The target was a monooxygenase from Aeromonas.

Target sequence: MCWSRGSSAMPLAKSITREPGFISKIWTENPHTGEAGGIYLFEDEASALAYAKMHEQRVLAMGASAVQYKLFDVNEPLSRITRGIV

Starting minibinder sequence: MKKILQFTMPMPDFDATVTPYEEGGKKRFKAEIPEIPGVDEIEIEFSASASADDIRALASKHFPDYNIGVMIFDDDDGPSVSIFVKKKRPR

Co-folded model of the target and the binder:
């Protein structure tokens, strides 16, 4: 699927680049489970949590029933070796 | 310390192609929803100043069996809009 063909996610994608503390996002989807989402990297916990809570409420307000999120620390030395962060 | 956020939500069934245009010096949007089972391709138009509730109400007239998700963003060149469509589940 080509996201650039007028997907409604394009404005959402542009908006996330302007969120405080945002670094990067890998957009994820699993059609077998009917799940969509992302793996985001943020500068700090406050930024990540602020976005997660706002986005959760926004998605719930649209009628979604199953919104979940988790926060993880990044092991930066190991992640740089495996090129998971720059 | 940098953080990973893993966020998961239900996948929308369809999304609209939303294209900005100007009419009489005012920004407007045209949203094109592709043909889906039981519904022909639909085109709706609305003002850039419309609320998410107004847009949802307009789209819902065409898709009574679907939830309509609307997100409005403040971009550098004015507002932009995302529209997502998800079939309602029977209770």
């Amino acid at each position: 699927m080509c996201w650039s063909r007028g997907s409604s996610a394009m404005p959402l994608a542009k908006s996330i680049t302007r969120e405080p503390g945002f670094i990067s996002k890998i957009w994820t989807e699993n059609p077998h489970t009917g799940e969509a989402g992302g793996i985001y990297l943020f500068e700090d916990e406050a930024s990540a949590l602020a976005y997660a809570k706002m986005h959760e409420q926004r998605v719930l307000a649209m009628g979604a029933s199953a919104v979940q999120y988790k926060l993880f620390d990044v092991n930066e030395p190991l992640s740089r070796i495996t090129r998971g962060i720059v | 310390m940098k953080k990973i956020l893993q966020f998961t939500m239900p996948m929308p069934d369809f999304d609209a192609t939303v294209t900005p245009y100007e009419e009489g010096g005012k920004k407007r949007f045209k949203a094109e929803i592709p043909e889906i089972p039981g519904v022909d391709e639909i085109e709706i138009e609305f003002s850039a100043s419309a609320s998410a509730d107004d847009i949802r109400a307009l789209a819902s007239k065409h898709f009574p069996d679907y939830n309509i998700g609307v997100m409005i963003f403040d971009d550098d060149d004015g507002p932009s809009v995302s529209i997502f469509v998800k079939k309602k589940r029977p209770r």

All the structures and binding effects described here were predicted by computation, and none was measured.

We begin with the binder replacement Q6L, which left predicted affinity about the same. In the binder's first strand, Q6 lay against target I39 and made a backbone hydrogen bond with K70. Leucine kept both and also reached target F72, but the extra hydrophobic contact brought no evident benefit. The starting design remained the parent, the design on which new variants were built.

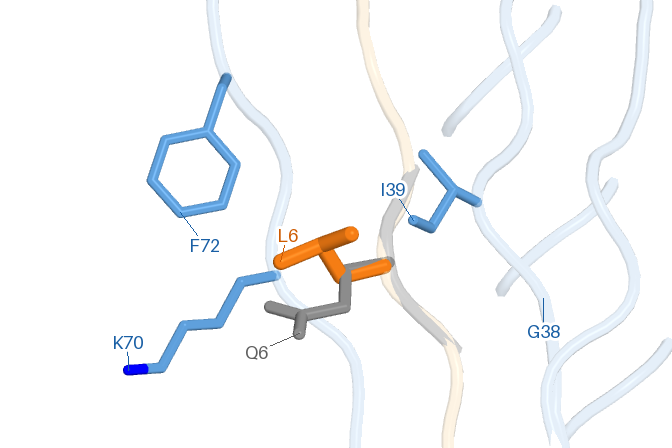
Binder Q6L near target I39, K70 and F72, with the old side chain gray, the new one orange and target residues blue. Only one of the repeated predictions is pictured each time, with dashes for its possible hydrogen bonds; a bond that most other predictions lack is treated as absent in the text.

The next variant combined K2L, D74Q and I83L, and predicted affinity again held steady. In the binder's opening loop, position 2 traded a salt bridge with target E76 for a backbone hydrogen bond with V74. Binder Q74 kept the backbone bond to target R18, while L83 lost the one to target S8. Gains and losses may have cancelled, and none of these replacements was kept.

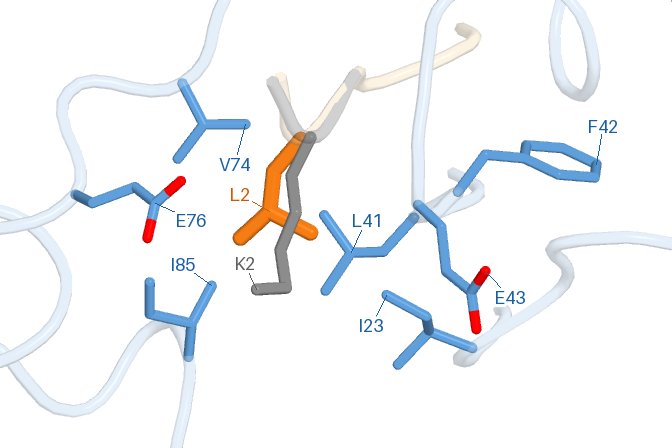
Binder K2L with target I23, L41, E43, V74 and E76.

With K3Y, F7L and M71Q, predicted affinity decreased. In the first strand, binder K3 had formed salt bridges with target E45 and D73, which uncharged tyrosine could not preserve. The smaller leucine at position 7 lost target E56 and V59, and polar glutamine at 71, in the fifth strand, lost target L12 and M62. Any of these could have contributed, and the parent stood.

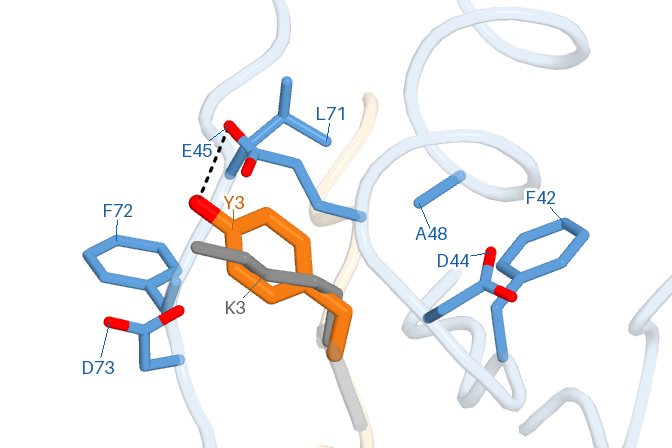
Binder K3Y among target E45, A48, L71, F72 and D73.

A16Q alone made no real difference to predicted affinity and was dropped. This second-strand position bonded to target S8 through its backbone, which either side chain allowed. Its neighbors gained hydrogen bonds to S8, perhaps offset by the loss of the salt bridge between binder D75 and target R18.

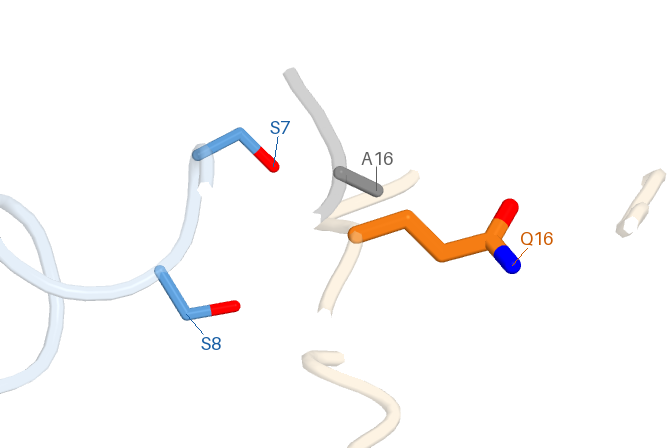
Binder A16Q beside target S7 and S8.

S82K, in the binder's sixth strand, decreased predicted affinity. Lysine kept serine's hydrogen bond to the backbone of target S8 and added a bond to its side chain, but binder D15 lost its hold on that residue. The long, charged side chain may have crowded a spot better suited to a small one. Serine stayed.

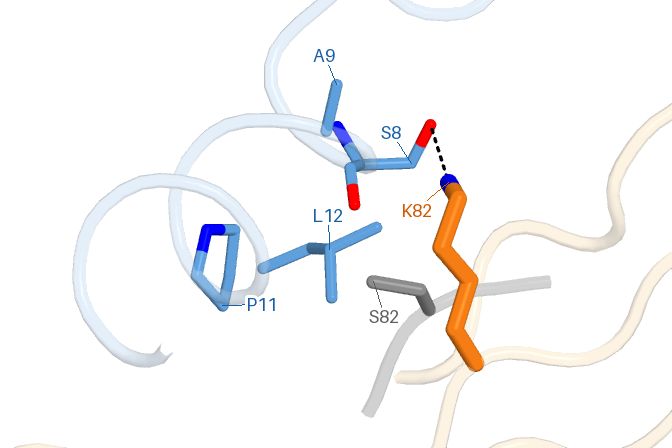
Binder S82K with target S8, A9, P11 and L12.

Next came K3H, F7Y and I83E, and predicted affinity decreased. Histidine hydrogen-bonded to target D73 but gave up the lysine's salt bridges. Tyrosine found the backbone of target E56 while losing V59, and binder E83 kept the backbone bond to target S8. The new hydrogen bonds apparently did not repay the losses, and the variant was set aside.

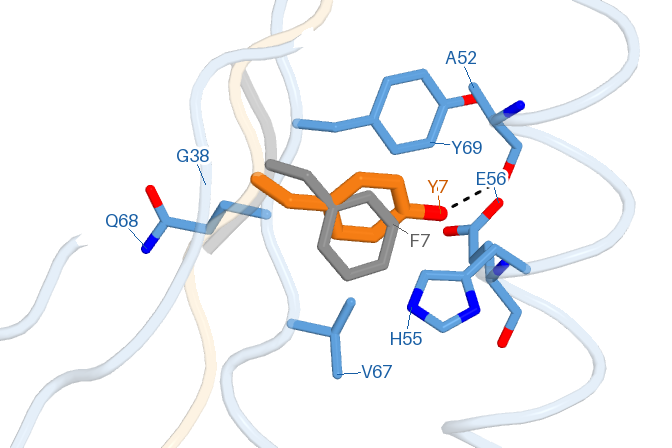
Binder F7Y among target H55, E56, V67 and Y69.

With R28Y, V39T and I83M, predicted affinity increased, and this variant became the parent. Neither position 28, in the binder's third strand, nor position 39, in a loop, touched the target consistently before or after. In the sixth strand, M83 made the same backbone bond to target S8 as isoleucine had. So the contacts did not explain the gain, and we cannot credit any one replacement.

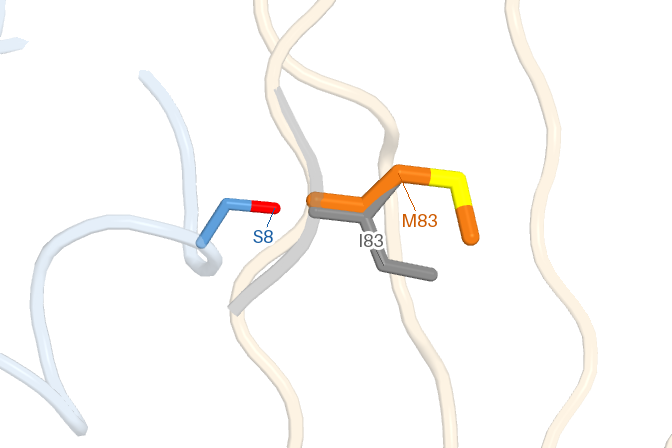
Binder I83M beside target S8.

On this new parent, F7H, F14Y and D15E together decreased predicted affinity. Binder F7 had nestled among target H55, E56, V59, V67 and Y69, and the smaller, more polar histidine retained only Y69 of that group. In the second strand, Y14 lost contact with target M1, while E15 gained a hydrogen bond to target S4. The poorly filled pocket at position 7 was a plausible cause, though not an isolated one. All three were discarded.

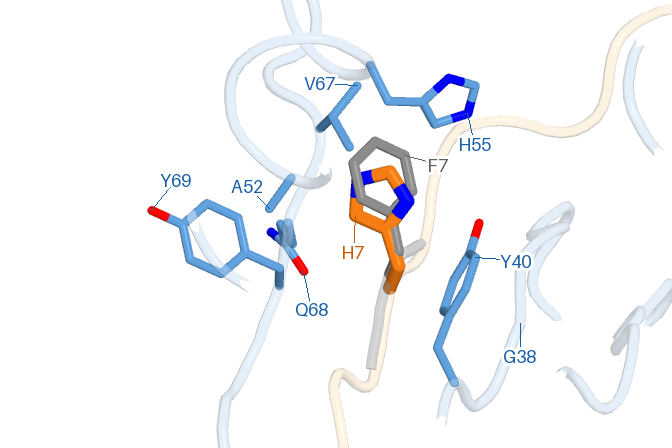
Binder F7H with target Y40, H55, V67 and Y69.

The variant carrying S80W, S82T and R89L also showed a decrease in predicted affinity. Tryptophan still rested on target P11, threonine still bonded to the backbone of target S8, and loop position 89 made no lasting contact either way. Nearby, however, binder M83 lost its bond to target S8, and F84 lost target S8 and A9. Added bulk may have displaced the sixth strand. The parent was retained.

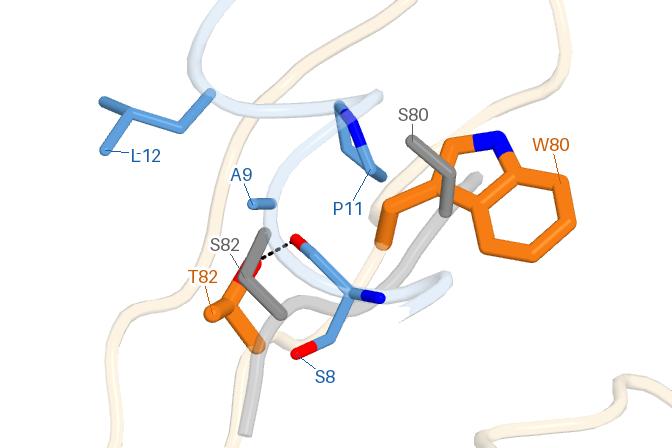
Binder S82T and S80W along target S8, A9, P11 and L12.

When D15Y, D75H and M83L were introduced, predicted affinity decreased, so they went no further. Tyrosine reached beyond target S8 to W3 and A9. But loop residue 75 exchanged its salt bridge with target R18 for a simple contact with K14, and L83 lost the backbone bond to target S8. Leucine at 83 had appeared earlier in a neutral variant, which tentatively pointed toward the two lost aspartates.

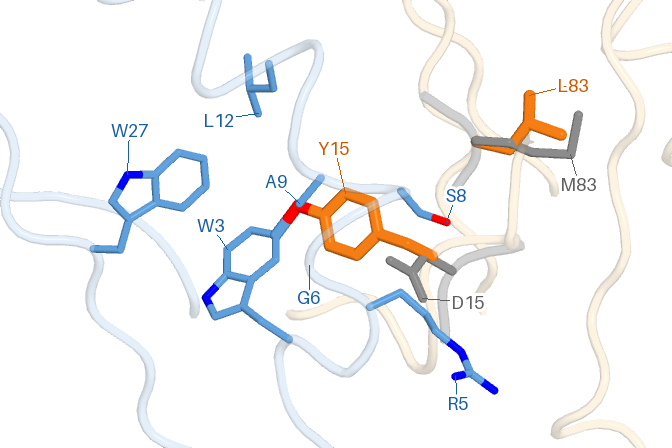
Binder D15Y and M83L near target W3, S8 and A9.

K3R on its own left predicted affinity essentially unchanged. Arginine reproduced lysine's contacts, including the salt bridges with target E45 and D73, suggesting that either positive side chain suited this acidic patch. The parent kept its lysine.

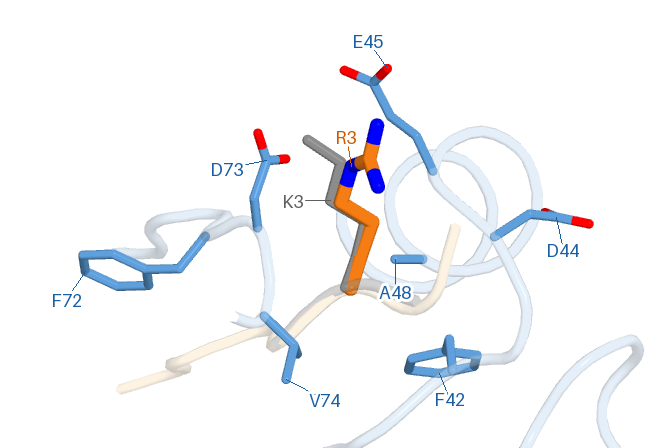
Binder K3R with target F42, D44, E45 and D73.

Then came K3N, M9I and F73Y, and predicted affinity decreased sharply. Asparagine hydrogen-bonded to target F72 and D73 but formed no salt bridges. Binder I9 kept its backbone bond with target A36 and its contact with V59, although binder F7 lost V59. Binder Y73 lay on target P11, L12 and S15, as phenylalanine had. Lost charge was one suspect, but a branched side chain at 9 or an added hydroxyl at 73 could also have mattered. None was adopted.

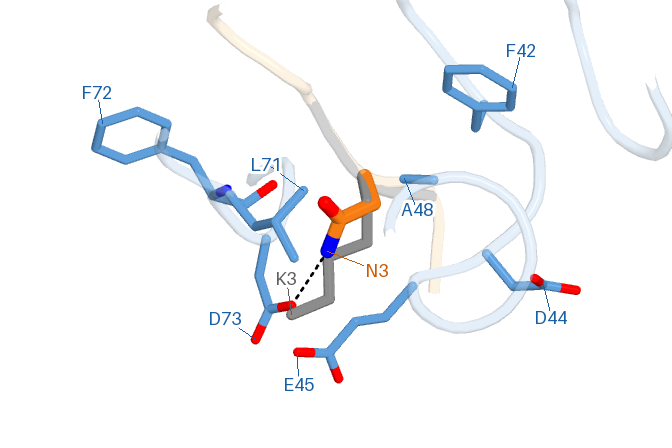
Binder K3N with target E45, A48, F72 and D73.

For Q6I, predicted affinity stayed level with the parent. Isoleucine preserved the backbone bond with target K70 and touched F72 instead of I39, while binder I4 lost both I39 and F72. As with leucine, a more hydrophobic side chain here offered no net advantage, and glutamine remained.

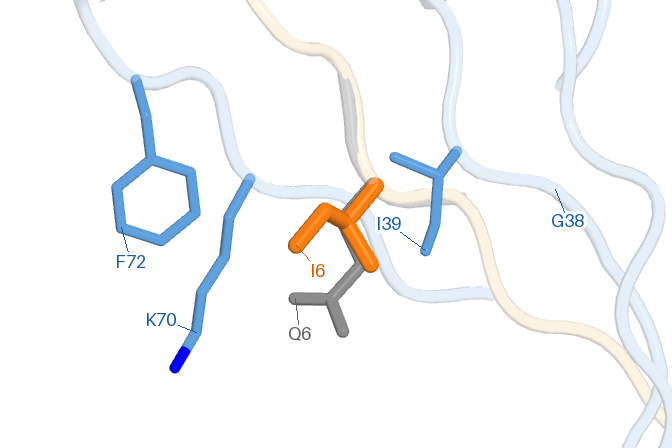
Binder Q6I near target I39, K70 and F72.

K86Y, in the binder's sixth strand, increased predicted affinity and was carried forward. Lysine had made no consistent target contact, and tyrosine only grazed target M62. Elsewhere, binder M71 gained target V59 and D15 gained a hydrogen bond to target S8, while M11 lost target E29 and N30. Here we can credit a single replacement, but the mechanism was less clear. An uncharged ring may have helped this edge of the binder settle beside a hydrophobic part of the target.

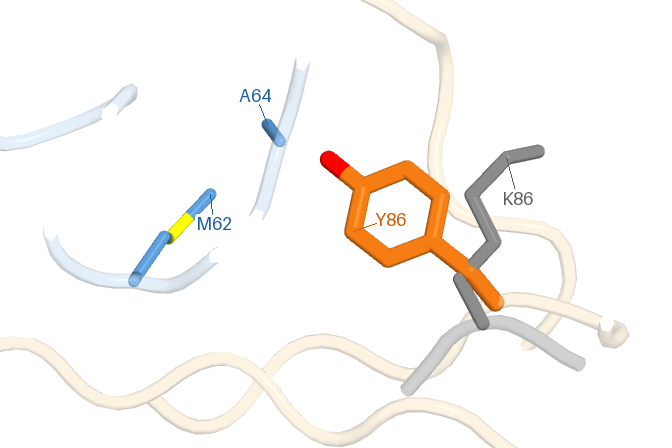
Binder K86Y near target M62 and A64.

K3R was then tried on the parent containing Y86, again with no appreciable change in predicted affinity. The backbone bond with target F42 and the salt bridges with E45 and D73 all persisted, supporting the idea that the two basic residues were interchangeable here. Lysine was retained.

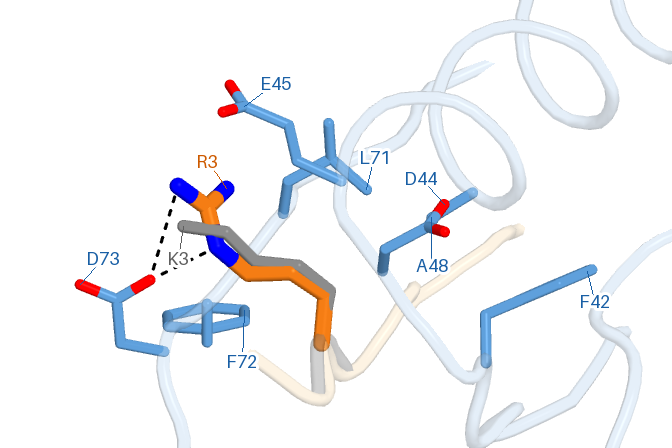
Binder K3R among target F42, E45, L71 and D73.

Together, M1R, Q6Y and S80V decreased predicted affinity. At the binder's tip, methionine had leaned on target D73, whereas arginine merely brushed E43, D44 and E45 without forming a salt bridge. Binder Y6 kept its backbone bond but lost target I39, and V80 stayed against target P11. Binder M71 also lost target L12 and V59. With losses so scattered, no single cause emerged, and the parent stood.

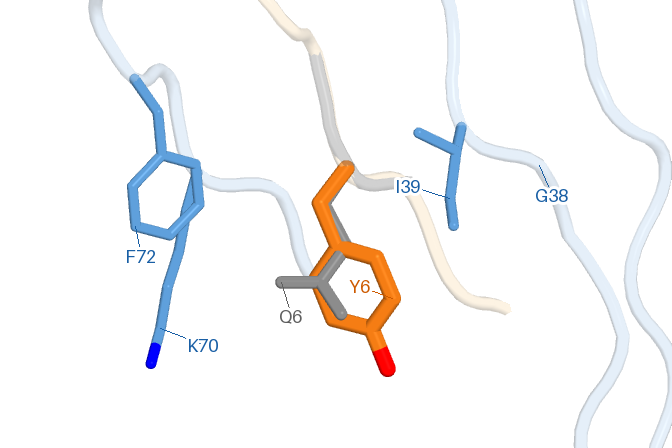
Binder Q6Y with target G38, I39, K70 and F72.

With V70W, in the binder's fifth strand, predicted affinity decreased. Tryptophan, like valine, made only glancing contact with target M62. Some contacts appeared elsewhere, but binder M71 lost target V59 and P12 lost target W3. The large ring may have disturbed the binder's own packing and affected the interface indirectly. Valine stayed.

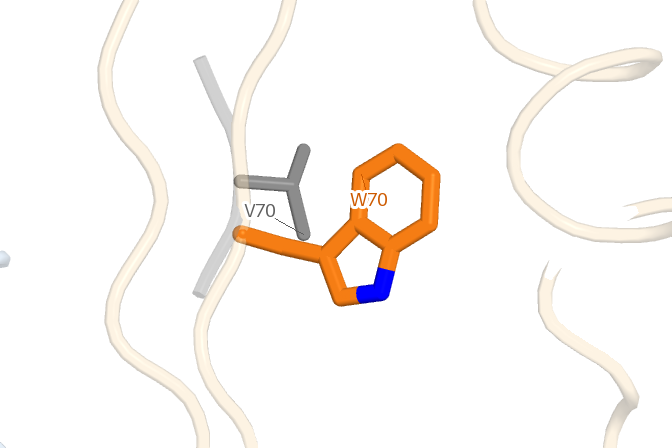
Binder V70W, with no target residue close enough to be drawn.

The best design overall therefore carried R28Y, V39T, I83M and K86Y. Its predicted affinity showed a large increase over the starting design, and its interface was modelled with confidence.

Final minibinder sequence: MKKILQFTMPMPDFDATVTPYEEGGKKYFKAEIPEIPGTDEIEIEFSASASADDIRALASKHFPDYNIGVMIFDDDDGPSVSMFVYKKRPR

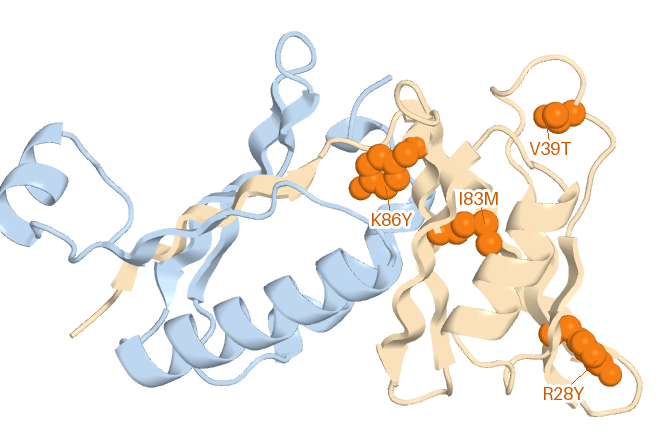
The whole final complex, with the target pale blue, the binder pale orange and the side chains that differ from the start as orange spheres.

So what did this target want from a binder? The predictions favored a first strand held by backbone hydrogen bonds on both sides, to target G34 through F42 and Q68 through F72. Along it, they favored lysine or arginine at binder position 3, facing target E45 and D73, and phenylalanine at 7, against target H55, V59, V67 and Y69. Both preferences were inferences, since every variant that lost the charge at 3 also lost the contact between position 7 and target V59. Hydrophobic binder I4, L5, M9 and M11 supplied further packing, while position 6 accepted glutamine, leucine or isoleucine.

Beyond that strand, the favored design placed hydrophobic binder M71, F73 and F84 against the target's helices, and acidic D75 beside target K14 and R18. It kept small serines at binder positions 80 and 82, and its gains came at or beyond the rim of the interface, from tyrosine at 86 and from Y28, T39 and M83 as a group. The predictions argued against lysine at 82 and tryptophan at 70, each tested alone. Less directly, they argued against removing the charges at 3 and 75, enlarging position 80, or putting a smaller or more polar side chain at 7.